# Fitting a minibinder to deoxycytidylate deaminase

A leucine sits on a surface strand of eukaryotic deoxycytidylate deaminase, a greasy side chain among polar and charged neighbors. A 70-residue minibinder lays its second and third helices across this site. All structures here are computed, and every gain or loss in binding is a prediction rather than a measurement.

Target: MICKKRDDYLEWPEYFMAVAFLSAQRSKDPNSQVGACIVNSEKKIVGIGYNGMPNGCSDDLLPWTRTADNKLNTKYPYVCHAELNAIMNKNSADVKGCSIYVALFPCNECAKLIIQAGIQEVIFMSDKYHDTPEMIAARRLFDLAGILYRKFKPKCSKIIIDFDSINSKPSQKPL

Starting binder: GLEDLIEELTQSPEANARRAARFVKEKVRKLAEEVARTGTQDAIDDYEYFREVLEPYLRRAKAIADDEAQ

Predicted starting complex, target first:
């Protein structure tokens, strides 16, 4: 009888996309929670972000609504996208050549940031807004800059984090 | 196919096309090495998936290089 490694562990792509989704859970946006995860060629996470108001700007004093008569009463002039925050919060000297995992295809503004940061590859779960001018512009910028973008093909639809699982009956050997 | 695109763009006068070709060539090489090292169906599936993804990527790079040459 030979003990073998388990076969239901998260492979790297599922893990990185899951980190992006988990990061989104930090977002206070009531309508759209988005996260981003930047990974280098050694499979190390070098930046994580989620959408939110800029540091020092109280998110109790700024609007979260998507529509209003005055555009200054919406979130859009103020909110930082997950991609911006992941890039600005990097824990490496730069992110040149890295991959970025995102739930939604980047808008045109984030595409500019991704290109200028030197990120080479974008992995997205959904491009549901693909027909909007912002996403069309983003694809055009990525094509001109030679950025690889590709849709994530998940092997499973759900990942469950059960904090109580560590409290199961201890084995006779702790490891 | 993909190998023909790699060879063509490697010889392109446009720097961005040459860069794209080098990027794709290196990525395919690493994927092929993983298939050879492990022989697993997962490695084979990854190799085939990326070949499907990388071909349209190089075709876009070629289209842009052709426009810039004019």
């Amino acid at each position: 009888m030979i003990c073998k490694k388990r076969d239901d562990y998260l492979e790297w792509p599922e893990y990185f996309m899951a980190v992006a989704f988990l990061s989104a859970q930090r977002s206070k946006d009531p309508n759209s929670q988005v996260g981003a995860c930047i990974v280098n060629s050694e499979k190390k996470i070098v930046g994580i972000g989620y959408n939110g108001m800029p540091n020092g700007c109280s998110d109790d004093l700024l609007p979260w609504t998507r529509t209003a008569d005055n555009k200054l009463n919406t979130k859009y002039p103020y909110v930082c996208h997950a991609e911006l925050n992941a890039i600005m919060n990097k824990n490496s000297a730069d992110v040149k050549g890295c991959s970025i995992y995102v739930a939604l295809f980047p808008c045109n503004e984030c595409a500019k940031l991704i290109i200028q940061a030197g990120i080479q590859e974008v992995i997205f779960m959904s491009d549901k807004y693909h027909d909007t001018p912002e996403m069309i512009a983003a694809r055009r910028l990525f094509d001109l800059a030679g950025i690889l973008y590709r849709k994530f093909k998940p092997k499973c639809s759900k990942i469950i984090i059960d904090f109580d699982s560590i409290n199961s009956k201890p084995s006779q050997k702790p490891l | 196919g993909l190998e023909d695109l790699i060879e063509e763009l490697t010889q392109s006068p446009e720097a961005n096309a040459r860069r794209a070709a080098r990027f794709v060539k290196e990525k395919v090489r690493k994927l092929a090495e993983e298939v050879a090292r492990t022989g697993t169906q997962d490695a084979i599936d990854d190799y085939e998936y990326f070949r499907e993804v990388l071909e349209p990527y190089l075709r876009r790079a070629k289209a842009i290089a052709d426009d810039e040459a004019q």

Each mutant is built on the incumbent, the best design so far, and compared with it.

## Across the two helices

Binder F23 rests on target Q120 and L148, while binder Y49, V53 and I64 meet target K153, R150 and the D143/L144 pair, respectively. What does F23Q+Y49Q+V53D+I64R do? Computed binding goes down, and no reliable pose emerges. Making four packing residues more polar probably costs nonpolar contact, though no single swap can be blamed.

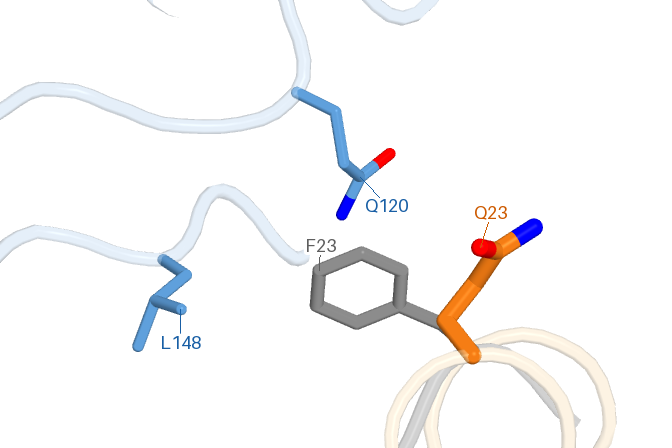
F23Q is laid onto the earlier pose near Q120 and L148, with the old side chain gray, the new orange and target residues blue. Here and below, any dashes link polar atoms that lie close in one sampled model; a bond that most other predictions lack is treated as absent in the text.

What about Y49F alone, removing the hydroxyl from the ring that lies against target K153? It is predicted to impair binding severely. The binder cannot be placed with confidence, hinting that the hydroxyl helps locate it.

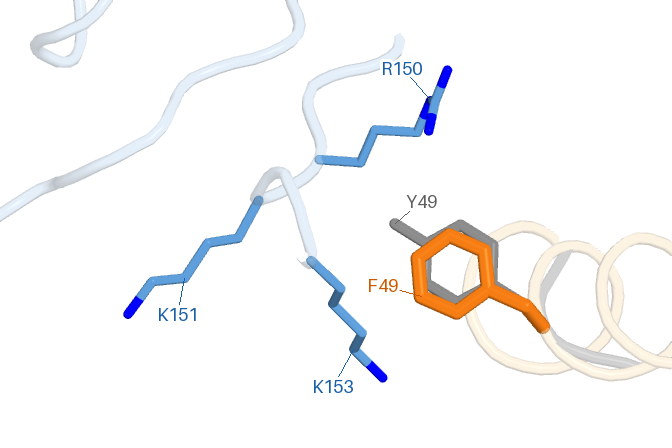
Y49F is overlaid on the earlier pose beside target R150, K151 and K153.

Binder K27 grazes target E121, and binder D42 sits near the like-charged target E11. Binder F50 leans on target R150, and I64 on target D143 and L144. How does K27R+D42E+F50M+I64F fare? The calculation disfavors it. Without a dependable pose the cause stays open, and the start remains the incumbent.

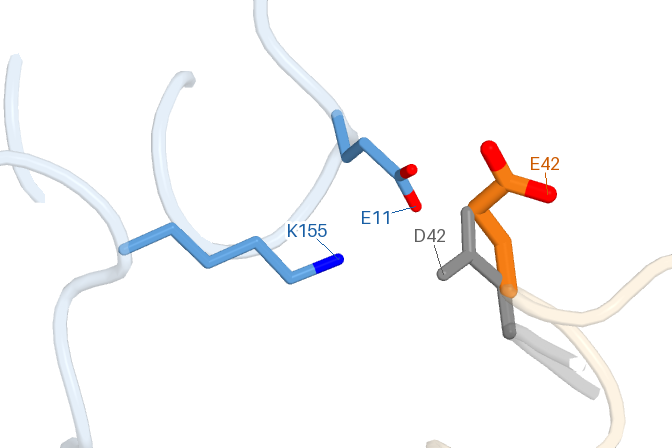
D42E appears with target E11 and K155.

## Around target Q120 and L148

Binder Y57, on helix 3, covers target G146, I147 and L148 and hydrogen-bonds to Q120 and the G146 backbone. What follows from Y57H? It is predicted to improve binding and is carried forward. Histidine keeps the packing but loses both hydrogen bonds. Binder R19 and F23 gain packing on target Q120 and E121, respectively, although binder K27 nears the positive target R150. The smaller ring may let helix 2 settle closer.

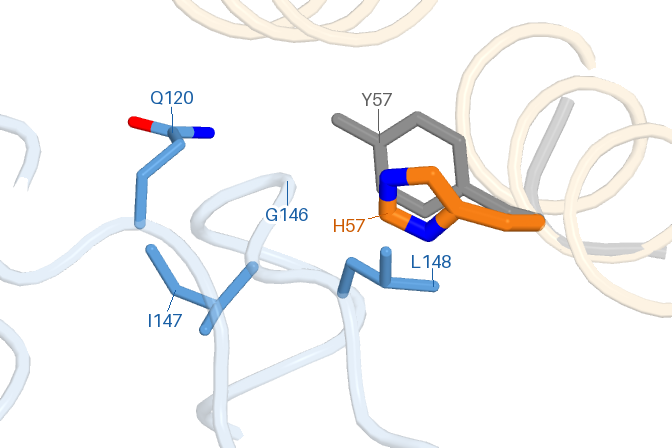
Y57H is shown among target Q120, G146, I147 and L148.

With binder R19 now against target Q120, what happens with R19P? Computed binding drops. Proline only brushes Q120, and although binder A20 gains contact with target G146, binder Y49 loses a hydrogen bond to the target K151 backbone. Proline lacks arginine's reach and may also distort helix 2.

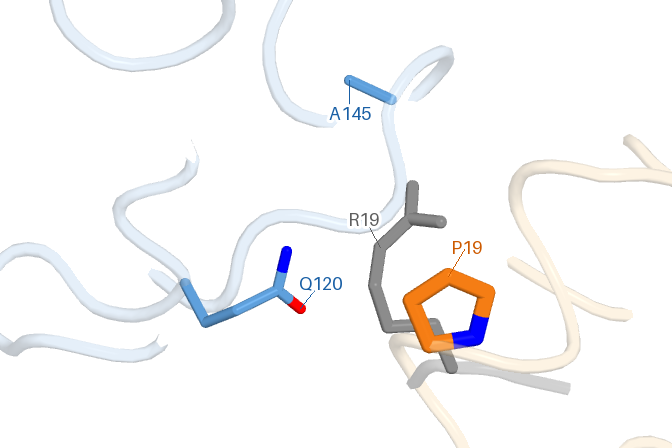
R19P appears beside target Q120 and A145.

Binder F23 spans target Q120, E121 and L148. How does F23D compare? It is predicted to diminish binding greatly, leaving no trustworthy pose. Aspartate removes a broad ring and probably puts negative charge beside E121.

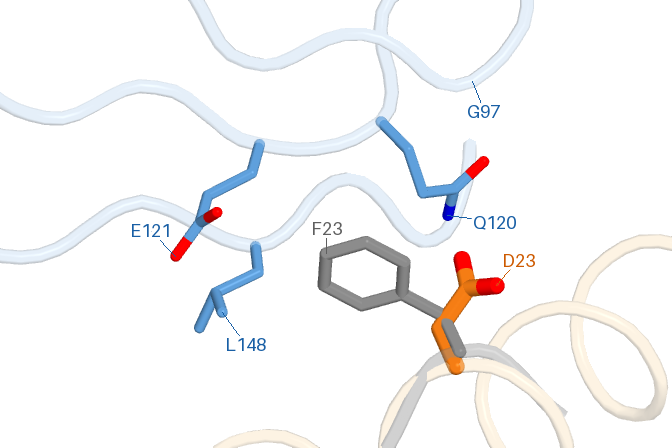
F23D is overlaid on the earlier pose with target G97, Q120, E121 and L148.

Binder L54 meets target L148, leucine against leucine. What does L54Q bring? Computed binding falls sharply, and the pose becomes uncertain. A long polar side chain may be costly to bury against L148.

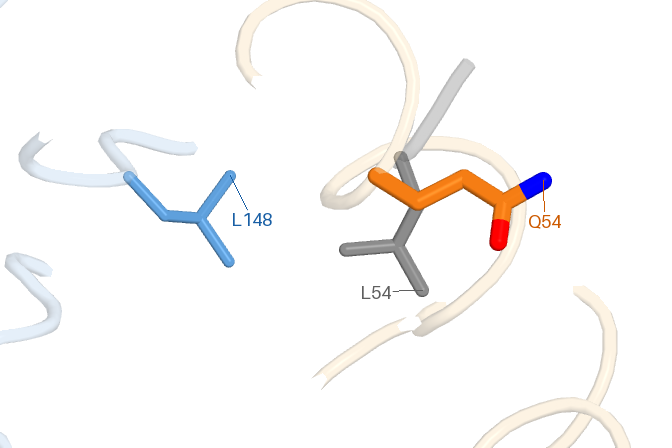
L54Q is laid onto the earlier pose beside target L148.

On helix 2, N16 hydrogen-bonds to the target L144 backbone and rests on A145, while binder A20 skims target G146. Binder F23 covers target Q120, E121 and L148, and binder K27 forms a salt bridge with E121 near target R150. What comes of N16E+A20K+F23V+K27A? The calculation strongly disfavors it and finds no convincing pose. A hydrogen bond, a ring and a salt bridge are all at stake, so their shares cannot be separated.

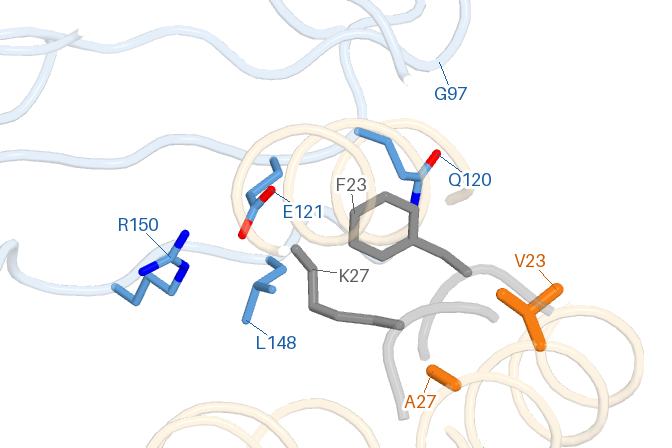
F23V and K27A are overlaid on the earlier pose near target G97, Q120, E121, L148 and R150.

## The target helix at D143 and L144

Binder I64 nestles against target D143 and L144. Where does I64T lead? It is predicted to impair binding. Threonine keeps L144 but loses D143, plausibly because it offers less nonpolar surface.

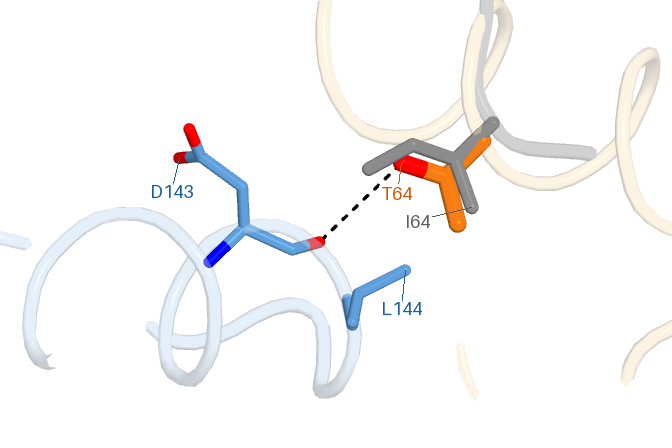
I64T is shown with target D143 and L144.

And I64W, putting a much larger side chain against the same pair? Computed binding goes down steeply, with no reliable placement. Tryptophan may be too bulky for a spot that seems to suit a medium-sized hydrophobic group.

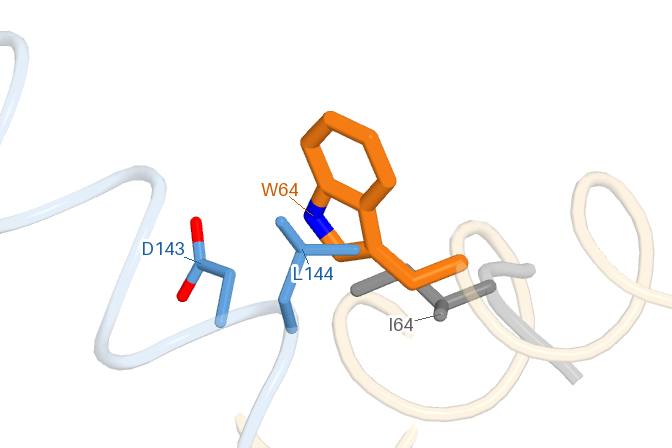
I64W is shown with target D143 and L144.

Binder N16 touches target A145 and hydrogen-bonds to the L144 backbone. What does N16Y do? It is predicted to diminish binding markedly, and the pose is unresolved. A long aromatic side chain probably cannot reproduce the short amide's bond.

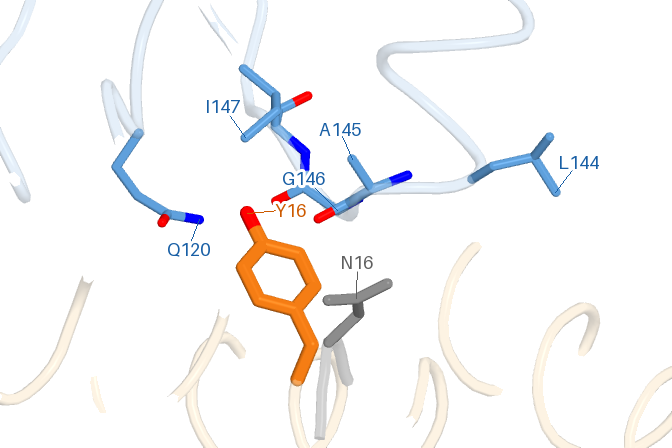
N16Y is laid onto the earlier pose near target Q120 and L144 through I147.

## Along the target strand and its flanking loops

In the incumbent, which still carries only Y57H, Y49 lies on target K153 and hydrogen-bonds to the K151 backbone. How does Y49F fare here? Computed binding goes down. Phenylalanine holds no stable target contact, and binder L54 loses target L148. The hydroxyl appears to tether this stretch of helix 3.

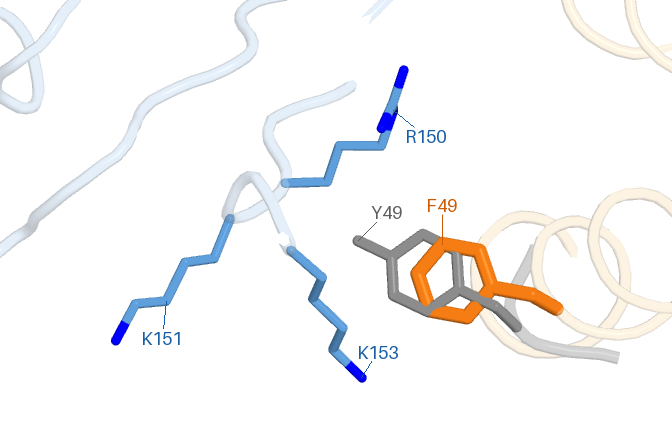
Y49F appears with target R150, K151 and K153.

Binder H57 covers target G146, I147 and L148. What about H57L? The calculation heavily disfavors it. The pose shifts, putting leucine on target L148 and R150. Binder K30 gains a hydrogen bond to target S41, and binder D42 finds target K5 and Y9, but binder Y49 loses both its contacts. A flat ring with polar atoms, as in histidine or tyrosine, may help keep the helix aligned.

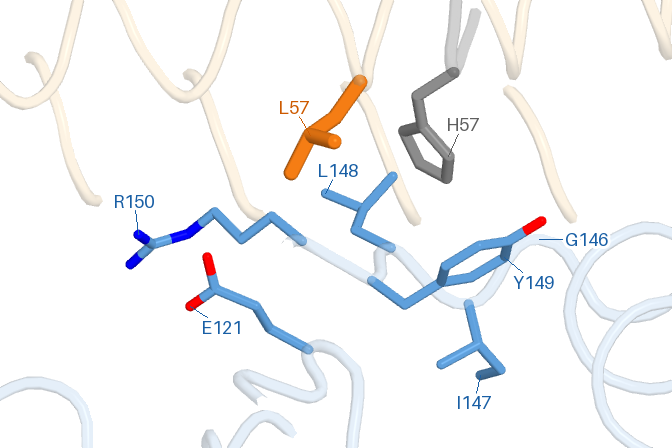
H57L is shown with target E121 and G146 through R150.

Binder F50 presses on target R150. What is the effect of F50V? It is predicted to boost binding, and this mutant becomes the incumbent. Valine only grazes R150, while binder V24 gains target L148 and binder D42 gains target K155. Against that, binder H57 and I64 lose target I147 and D143, respectively, and binder R37 nears the positive target K5. Less bulk may ease the fit, though these mixed contacts do not settle why.

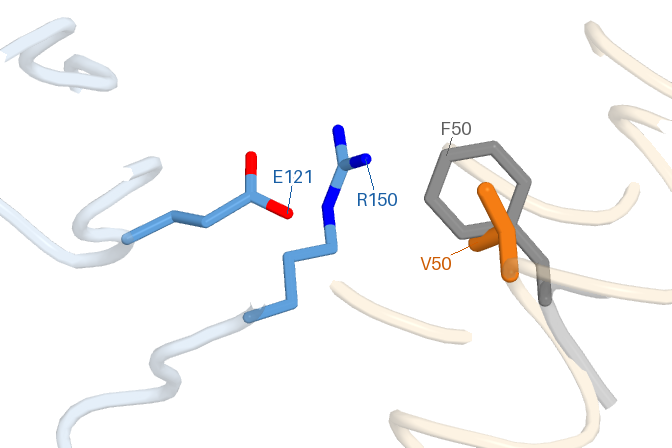
F50V appears beside target E121 and R150.

Binder K30 hydrogen-bonds to the target S41 backbone, D42 rests on target K155, L54 lies against target L148 and R150, and binder D67 has no lasting target contact. What does K30L+D42G+L54S+D67A yield? Computed binding goes up, and all four swaps are kept. L30, G42 and S54 touch the target only lightly, and A67 still has no steady partner. Binder E34 gains a salt bridge with target K43, which binder R37 also approaches, and binder A20 meets target G146. Binder R19 loses a hydrogen bond to target Q120, and binder F23 and V24 leave target L148. Small serine may fit where glutamine did not, or the other swaps may offset its cost; none can be credited alone.

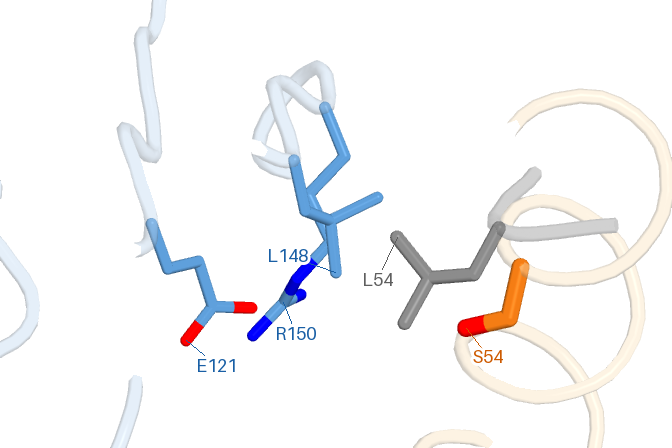
L54S is shown with target E121, L148 and R150.

## The whole interface

The best design carries K30L+D42G+F50V+L54S+Y57H+D67A. It is predicted to bind far better than the start, with a confidently modelled interface.

Final binder: GLEDLIEELTQSPEANARRAARFVKEKVRLLAEEVARTGTQGAIDDYEYVREVSEPHLRRAKAIADAEAQ

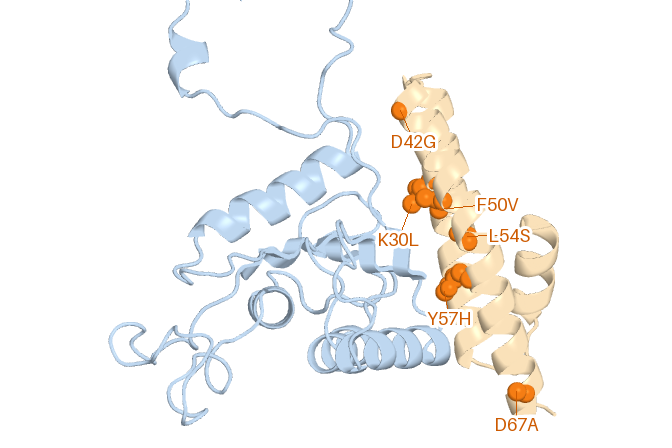
The final complex shows the target in pale blue, the binder in pale orange and side chains changed from the start as orange spheres.

What, then, does this target want? The predictions favor two hydrogen bonds to its backbone, from binder N16 to target L144 and from binder Y49 to target K151. Between them, they favor a compact polar ring at binder position 57, over target G146 to L148, and phenylalanine at binder position 23, against target Q120 and E121. Binder R19 adds packing on Q120, and binder K27, E34, D46 and R60 form modelled salt bridges with target E121, K43, K155 and D143, respectively, though no bridge is tested alone.

Size matters too: the calculation prefers valine to phenylalanine at binder position 50, and isoleucine to threonine or tryptophan at 64. It disfavors tyrosine at 16, proline at 19, aspartate at 23, glutamine at 54, leucine at 57 and loss of the hydroxyl at 49.